The target was a pentatricopeptide repeat-containing protein from rosids.

Target sequence: MKESGSKPSTSTLNILINEYAKVDGAIESTKLLELMSQEENIQPNDRTYNHLVKAWCNRKNIKEARNVVYKMLASSGIYPNVVMYNTIARAYAEVAKTYKAEQMIFEMQTNKVAPNECACGIIVSGYSKEGNTTDALRFVYRMKELGL

Starting minibinder sequence: MSPELEEALDAARELLEALKELYRKEKNPADKKMKKDAIKNIKKLIAGAEQGDKEAAKHLYMIVSNMPYAPDIQWTRTIERMMRAYLAWAAQ

A model of the two together, with the target as the first chain:
Amino acid sequence: MKESGSKPSTSTLNILINEYAKVDGAIESTKLLELMSQEENIQPNDRTYNHLVKAWCNRKNIKEARNVVYKMLASSGIYPNVVMYNTIARAYAEVAKTYKAEQMIFEMQTNKVAPNECACGIIVSGYSKEGNTTDALRFVYRMKELGL
Amino acid sequence: MSPELEEALDAARELLEALKELYRKEKNPADKKMKKDAIKNIKKLIAGAEQGDKEAAKHLYMIVSNMPYAPDIQWTRTIERMMRAYLAWAAQ
Repeated sequence: MKESGSKPSTSTLNILINEYAKVDGAIESTKLLELMSQEENIQPNDRTYNHLVKAWCNRKNIKEARNVVYKMLASSGIYPNVVMYNTIARAYAEVAKTYKAEQMIFEMQTNKVAPNECACGIIVSGYSKEGNTTDALRFVYRMKELGL
Repeated sequence: MSPELEEALDAARELLEALKELYRKEKNPADKKMKKDAIKNIKKLIAGAEQGDKEAAKHLYMIVSNMPYAPDIQWTRTIERMMRAYLAWAAQ
């Protein structure tokens, strides 16, 4: 696959990044984003970042998914939405790091986004699969205290 | 300034010093520039939070929570301290 010599729009970039992500092209999508950002002063949107985060999570490379979130915050000033939080939280739970998934839930609160049933379910299921009933119960009580 | 915010800023200052050390040791020019930009950004956000800018404090928390570095366990513990103190402050 070849990058065009033309200067594609944000819409075109999002389409290309999504197509790469569908075929497990997280590295290619990240390279494309970096090149476009440097040369064309085009600002990626939250949809572009969501696709990249999902692509890295599908590869079980949560470190790179978090690096995408960092770039989104630092370069574009875009805060993660519910979909992105849930994607990363699920990825952490899948690799038995549910305590880090729980930290994503509290980041949601900082961004004034209430955790939903899906997010809470990810945490409880993750702790249960890890055999960590102590942290599962602690999380449930903490959610009840916060009225969630 | 509340004790919780002050503790969060103390932890952020410790992370800033650790990041400066990572910057000094970094040999890759692109990674070194990224660390330099992060240092500049974090310094600005700490200063804003010290002067009562709640958005600077929020952005500082979000940036620090998502930094891709984990050079040692002390870094991880300092991140956890910063996050815990910030969330306690923000809940008030």

Every structure and binding outcome described here came from computational prediction, and none was measured.

## Round 1: K58H

K58H, in binder helix 3, was predicted to be beneficial. The lysine had lain against target Y79 and T110, whereas the shorter histidine met target N111. In helix 2, binder A30 and M34 gained contacts with target Q38 and S37, although binder D31 approached the like-charged target E34. Binder P68 and Y86 lost contact with target N67 and T110, respectively. The benefit may have reflected this wider adjustment, and the variant became the template for further substitutions.

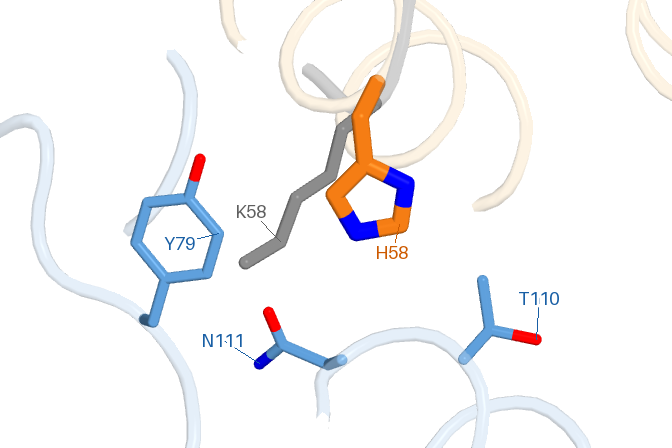
K58H, with the old side chain in gray, the new one in orange and target Y79, T110 and N111 in blue. Only one of the repeated predictions is pictured each time, with dashes for its possible hydrogen bonds; the description keeps to bonds found in a majority of the models.

## Round 2: L19W

The helix 1 substitution L19W ranked lower than the template and was dropped. Leucine had only grazed target Y70, while tryptophan formed a hydrogen bond to it. That added contact did not explain the decline, though the bulky indole may have been hard to accommodate.

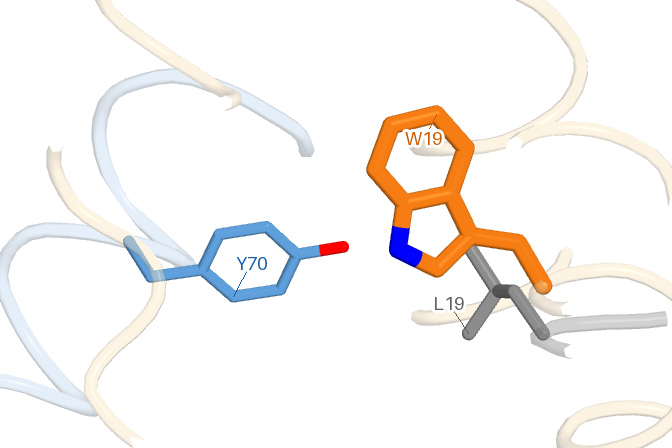
L19W beside target Y70.

## Round 3: D37N

D37N, in helix 2, was predicted to be neutral, and the template stayed as it was. Aspartate and its uncharged counterpart both rested against target S75, suggesting that this contact did not need a charge. Binder A30 and M34 lost their contacts with target Q38 and S37 at no evident cost.

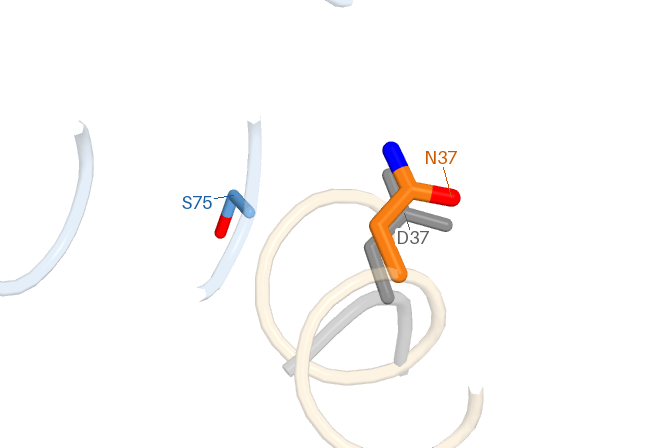
D37N beside target S75.

## Round 4: A30E

A30E, also in helix 2, was expected to reduce affinity sharply. Alanine had fitted against target E34 and Q38. Glutamate kept only the E34 contact, placing two negative charges close together, and binder M34 parted from target S37. Since the Q38 and S37 contacts had seemed dispensable in round 3, charge repulsion was the likelier cause. Alanine was retained.

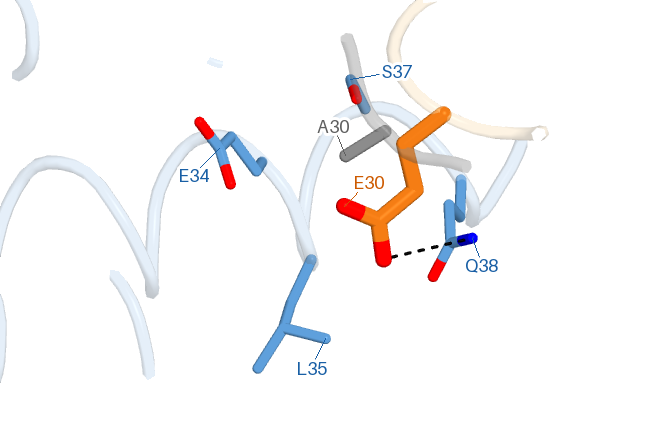
A30E with target E34, L35, S37 and Q38.

## Round 5: N66V

With N66V in helix 3, the design was far less likely to bind, by the model. Binder N66 had hydrogen-bonded to target R66 and E107 while nestling against V69, Y70 and L73. The variant could not be placed reliably on the target and was discarded. Valine lacks a polar side chain and branches close to the backbone, and either property may have contributed.

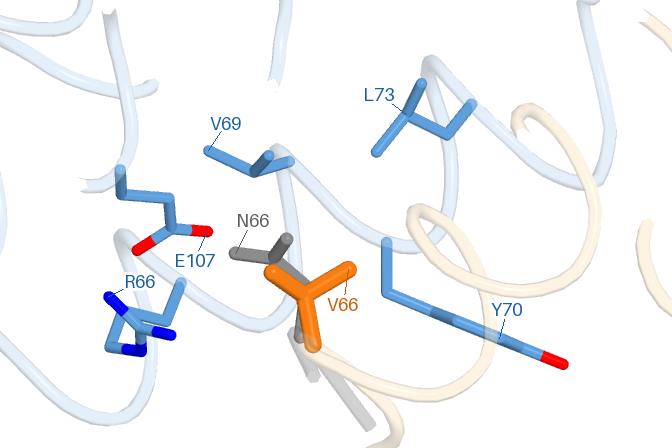
N66V with target R66, V69, Y70, L73 and E107.

## Round 6: I63Y

I63Y, in helix 3, gave a much poorer predicted binder and was not kept. Isoleucine had covered a hydrophobic patch formed by target Y70, L73 and A74. No dependable binding arrangement emerged with tyrosine, whose long, rigid ring and polar tip plausibly did not fit the same space.

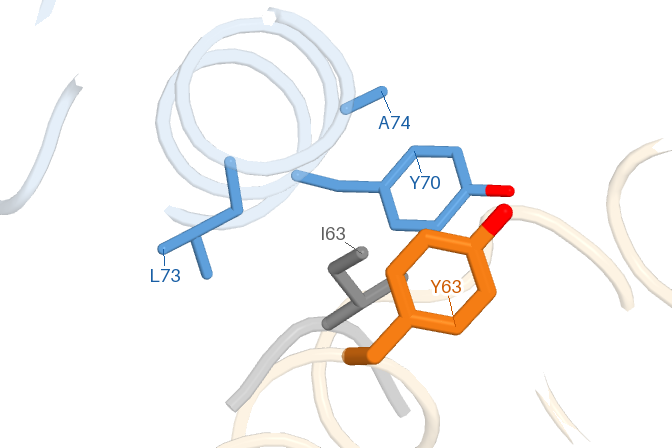
I63Y with target Y70, L73 and A74.

## Round 7: M34F, A38L, N66M and P68Y

M34F and A38L in helix 2, combined with N66M and P68Y in helix 3, ranked far lower than the template. Binder M34 had touched target S37, K71 and S75, with a backbone hydrogen bond to the last. Binder A38 had met target A74, and binder P68 target Y70. The set enlarged these side chains and removed the amide linking binder N66 to target R66 and E107. Crowding or lost hydrogen bonds could explain why the complex became uncertain, but no single substitution could be blamed. None was kept.

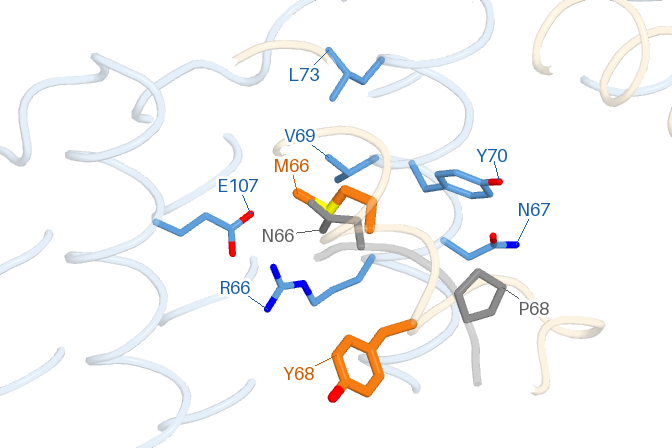
N66M and P68Y with target R66, N67, V69, Y70, L73 and E107.

## Round 8: N28R, K33D, A38G and I63S

Together, N28R in a loop, K33D and A38G in helix 2, and I63S in helix 3 were predicted to be strongly deleterious. Binder N28 had lacked a consistent partner, and K33 had only brushed target S37. Binder A38 and I63, however, had both met target A74, with the isoleucine also covering Y70 and L73. Shrinking them probably removed nonpolar packing, and glycine may have loosened the helix, although these effects were not separated. The variant had no well-defined placement and was set aside.

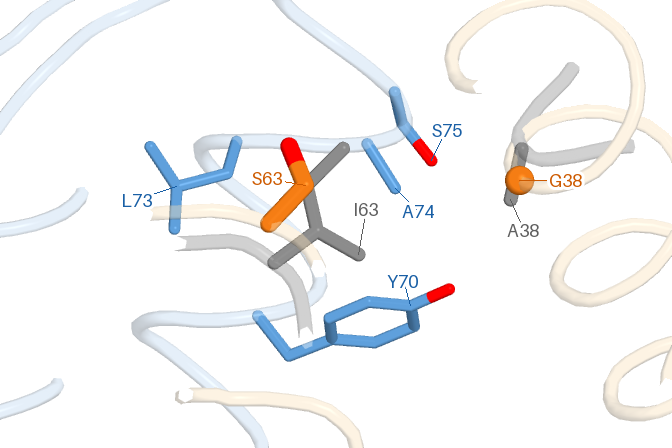
I63S and A38G with target Y70, L73, A74 and S75.

## Round 9: N66L

N66L was expected to reduce affinity, though less severely than N66V. Leucine preserved packing against target V69 and Y70 but lost the L73 contact and the hydrogen bonds to R66 and E107. Binder H59 also lost its hydrogen bond to the target L73 backbone, and helix 2 its contacts with target S37 and Q38. Hydrophobic contact alone appeared a poor replacement for the amide, and the template kept N66.

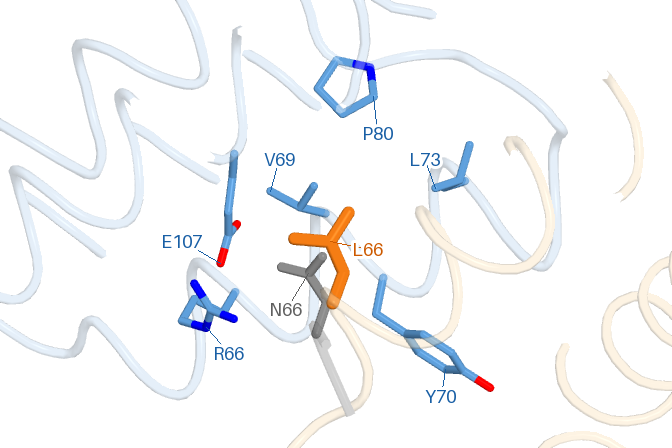
N66L with target R66, V69, Y70, L73, P80 and E107.

## Round 10: P68Q

P68Q, near the end of helix 3, produced a better predicted binder. Proline had leaned on target Y70, whereas glutamine made no persistent target contact. The gains lay elsewhere: binder Y69 hydrogen-bonded to target R66, and binder H58 to target N111 and the T110 backbone. Meanwhile, binder A30 lost target Q38, and binder M34 lost target S37 and its backbone hydrogen bond to S75. Removing proline's backbone constraint may have let the helix present its other residues more favorably. Q68 joined H58 in the template.

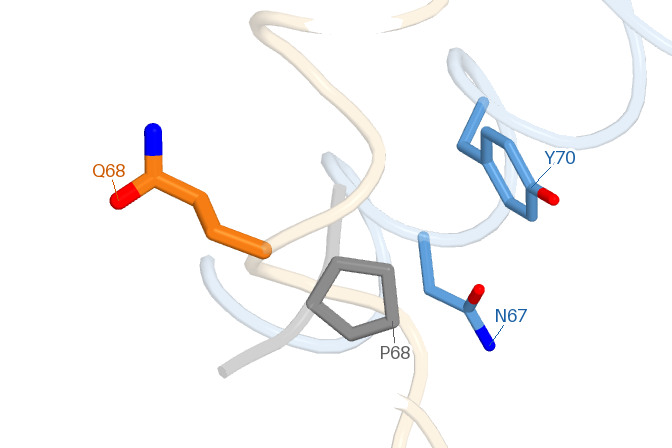
P68Q with target N67 and Y70.

## Round 11: Y69R

Y69R, at the end of helix 3, ranked lower than the new template and was rejected. Tyrosine had hydrogen-bonded to target R66 and lain against R66 and N67. Arginine kept the N67 contact and formed a salt bridge with target E64, while binder S65 and Q68 picked up contacts with target R66. These gains apparently did not offset losing the tyrosine's hydrogen bond and the packing of binder A70 and I73 against target Y70.

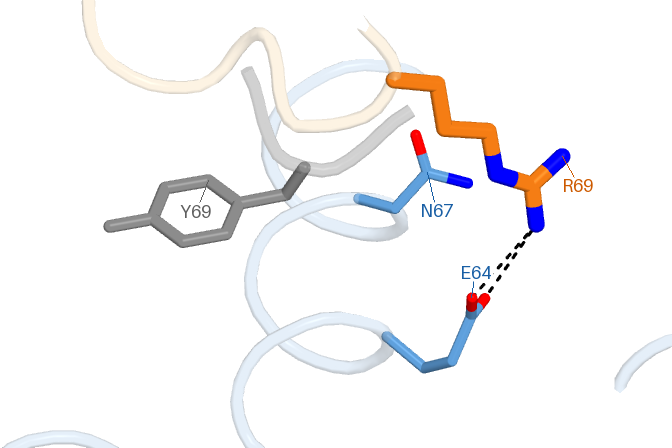
Y69R with target E64 and N67, the old binder superimposed on the new pose.

## Round 12: Y69W

Y69W made the design less likely to bind, by the model. Tryptophan settled against target Y70 instead of R66 and N67, and binder A70 and I73 again lost contact with target Y70. Helix 2 recovered contacts with target S37, Q38 and S75, seemingly without compensating. An aromatic ring alone thus appeared insufficient, and tyrosine stayed.

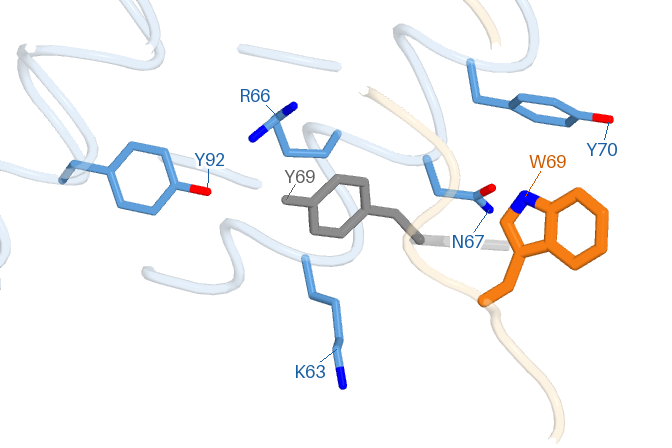
Y69W with target K63, R66, N67, Y70 and Y92.

## Round 13: Y69V

Y69V was predicted to be deleterious and was not adopted. The short valine scarcely reached target N67 and made none of tyrosine's contacts with target R66. Binder M34 regained its backbone hydrogen bond to target S75, but binder A70 and I73 came away from target Y70. Tyrosine's reach and hydroxyl may have helped seat the adjoining loop.

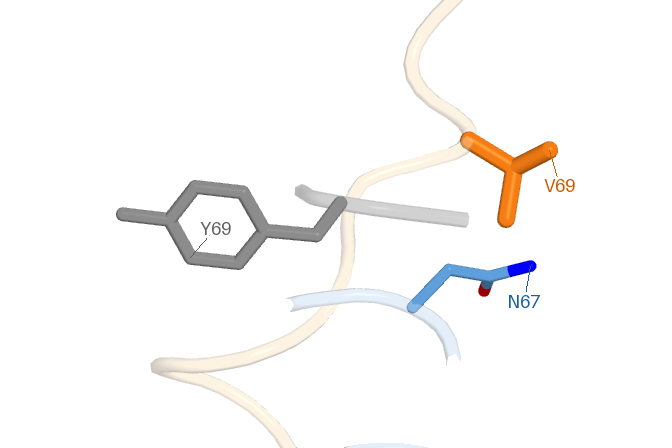
Y69V with target N67, the old binder superimposed on the new pose.

## Round 14: D37N, H58L, H59R and N66Q

D37N in helix 2, together with H58L, H59R and N66Q in helix 3, was expected to enhance affinity, and all four entered the template. In the preceding template, binder N66 had hydrogen-bonded only to target R66 and touched V69 and Y70. The longer glutamine kept those contacts, reached target L73 and hydrogen-bonded to E107. Binder N37 added a hydrogen bond to target S75, and binder K33 one to the target S37 backbone.

Binder L58 exchanged histidine's hydrogen bonds with target T110 and N111 for packing against K112, which lost its salt bridge to binder E55. Binder R59 stayed against target Y79 but gave up G77 and the hydrogen bond to the L73 backbone. Glutamine's reach was a plausible contributor, but only D37N had been tested alone, with a neutral result on an earlier template.

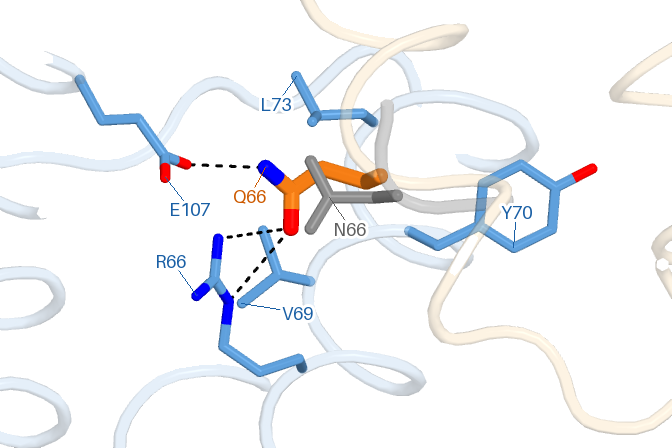
N66Q with target R66, V69, Y70, L73 and E107.

## Round 15: N37D, R59F, Q66S and W89Y

The combination of N37D in helix 2, R59F and Q66S in helix 3, and W89Y in helix 4 ranked far lower, leaving the template unchanged. Binder N37 had hydrogen-bonded to target S75, binder R59 had rested on target Y79, and binder W89 had made no lasting target contact. Serine was probably too short to link target R66 and E107 as glutamine had. With simultaneous changes and no trustworthy model of the complex, that explanation remained tentative.

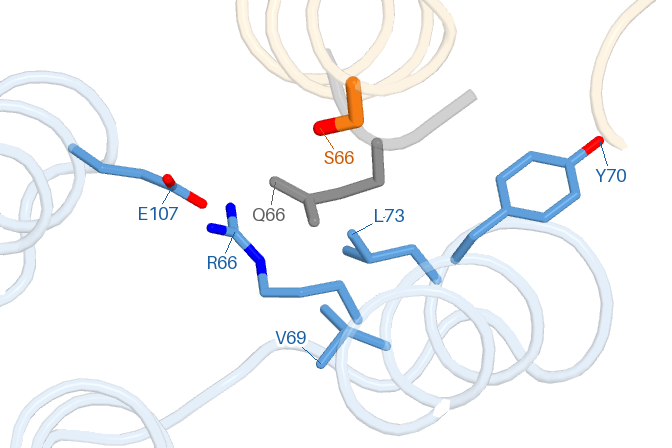
Q66S with target R66, V69, Y70, L73 and E107, the variant superimposed on the earlier design's pose.

## Round 16: Y69A

Y69A yielded a poorer predicted binder and was not carried forward. Alanine touched target R66 and N67 but could not supply tyrosine's hydrogen bond to R66. No contacts were lost elsewhere this time, which pointed to that bond, missing from every replacement at position 69, as a likely reason for preferring tyrosine.

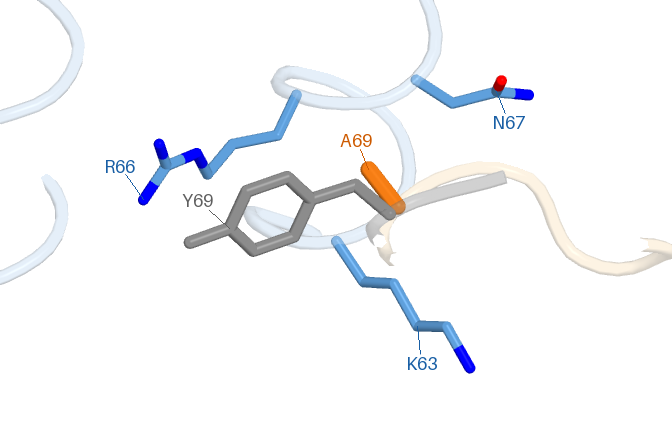
Y69A with target K63, R66 and N67.

## Final design and target preferences

The best design was the round 14 template, which carried D37N, K58L, H59R, N66Q and P68Q and ranked far higher than the start, with a confidently predicted interface.

Final sequence: MSPELEEALDAARELLEALKELYRKEKNPADKKMKKNAIKNIKKLIAGAEQGDKEAALRLYMIVSQMQYAPDIQWTRTIERMMRAYLAWAAQ

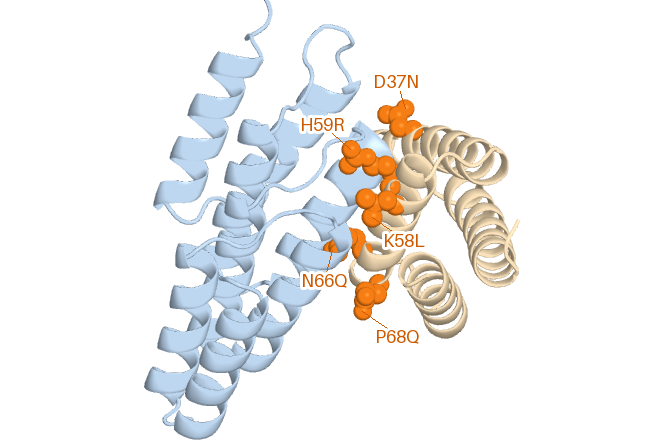
The final complex, with the target in pale blue, the binder in pale orange and side chains differing from the start as orange spheres.

The predictions favored a hydrophobic center on helix 3, with binder M62, I63 and M67 covering target Y70, L73, A74 and Y79, supported by binder A70 and I73. Beside it, they favored an amide at binder position 66, able to hydrogen-bond to target R66 and E107, tyrosine at 69 to engage target R66, and glutamine over proline at 68. Binder positions 58 and 59 appeared more permissive, accepting a pair of histidines or leucine with arginine. On helix 2, the preferred design kept small alanines at 30 and 38, while N37 and N41 offered hydrogen bonds around target A74 and S75.

The predictions disfavored a negative charge at binder position 30 near target E34, tryptophan at 19, tyrosine at 63, nonpolar side chains at 66, and every tested replacement of Y69. Serine at 63 or 66 also looked unfavorable, although that evidence came only from combined substitutions.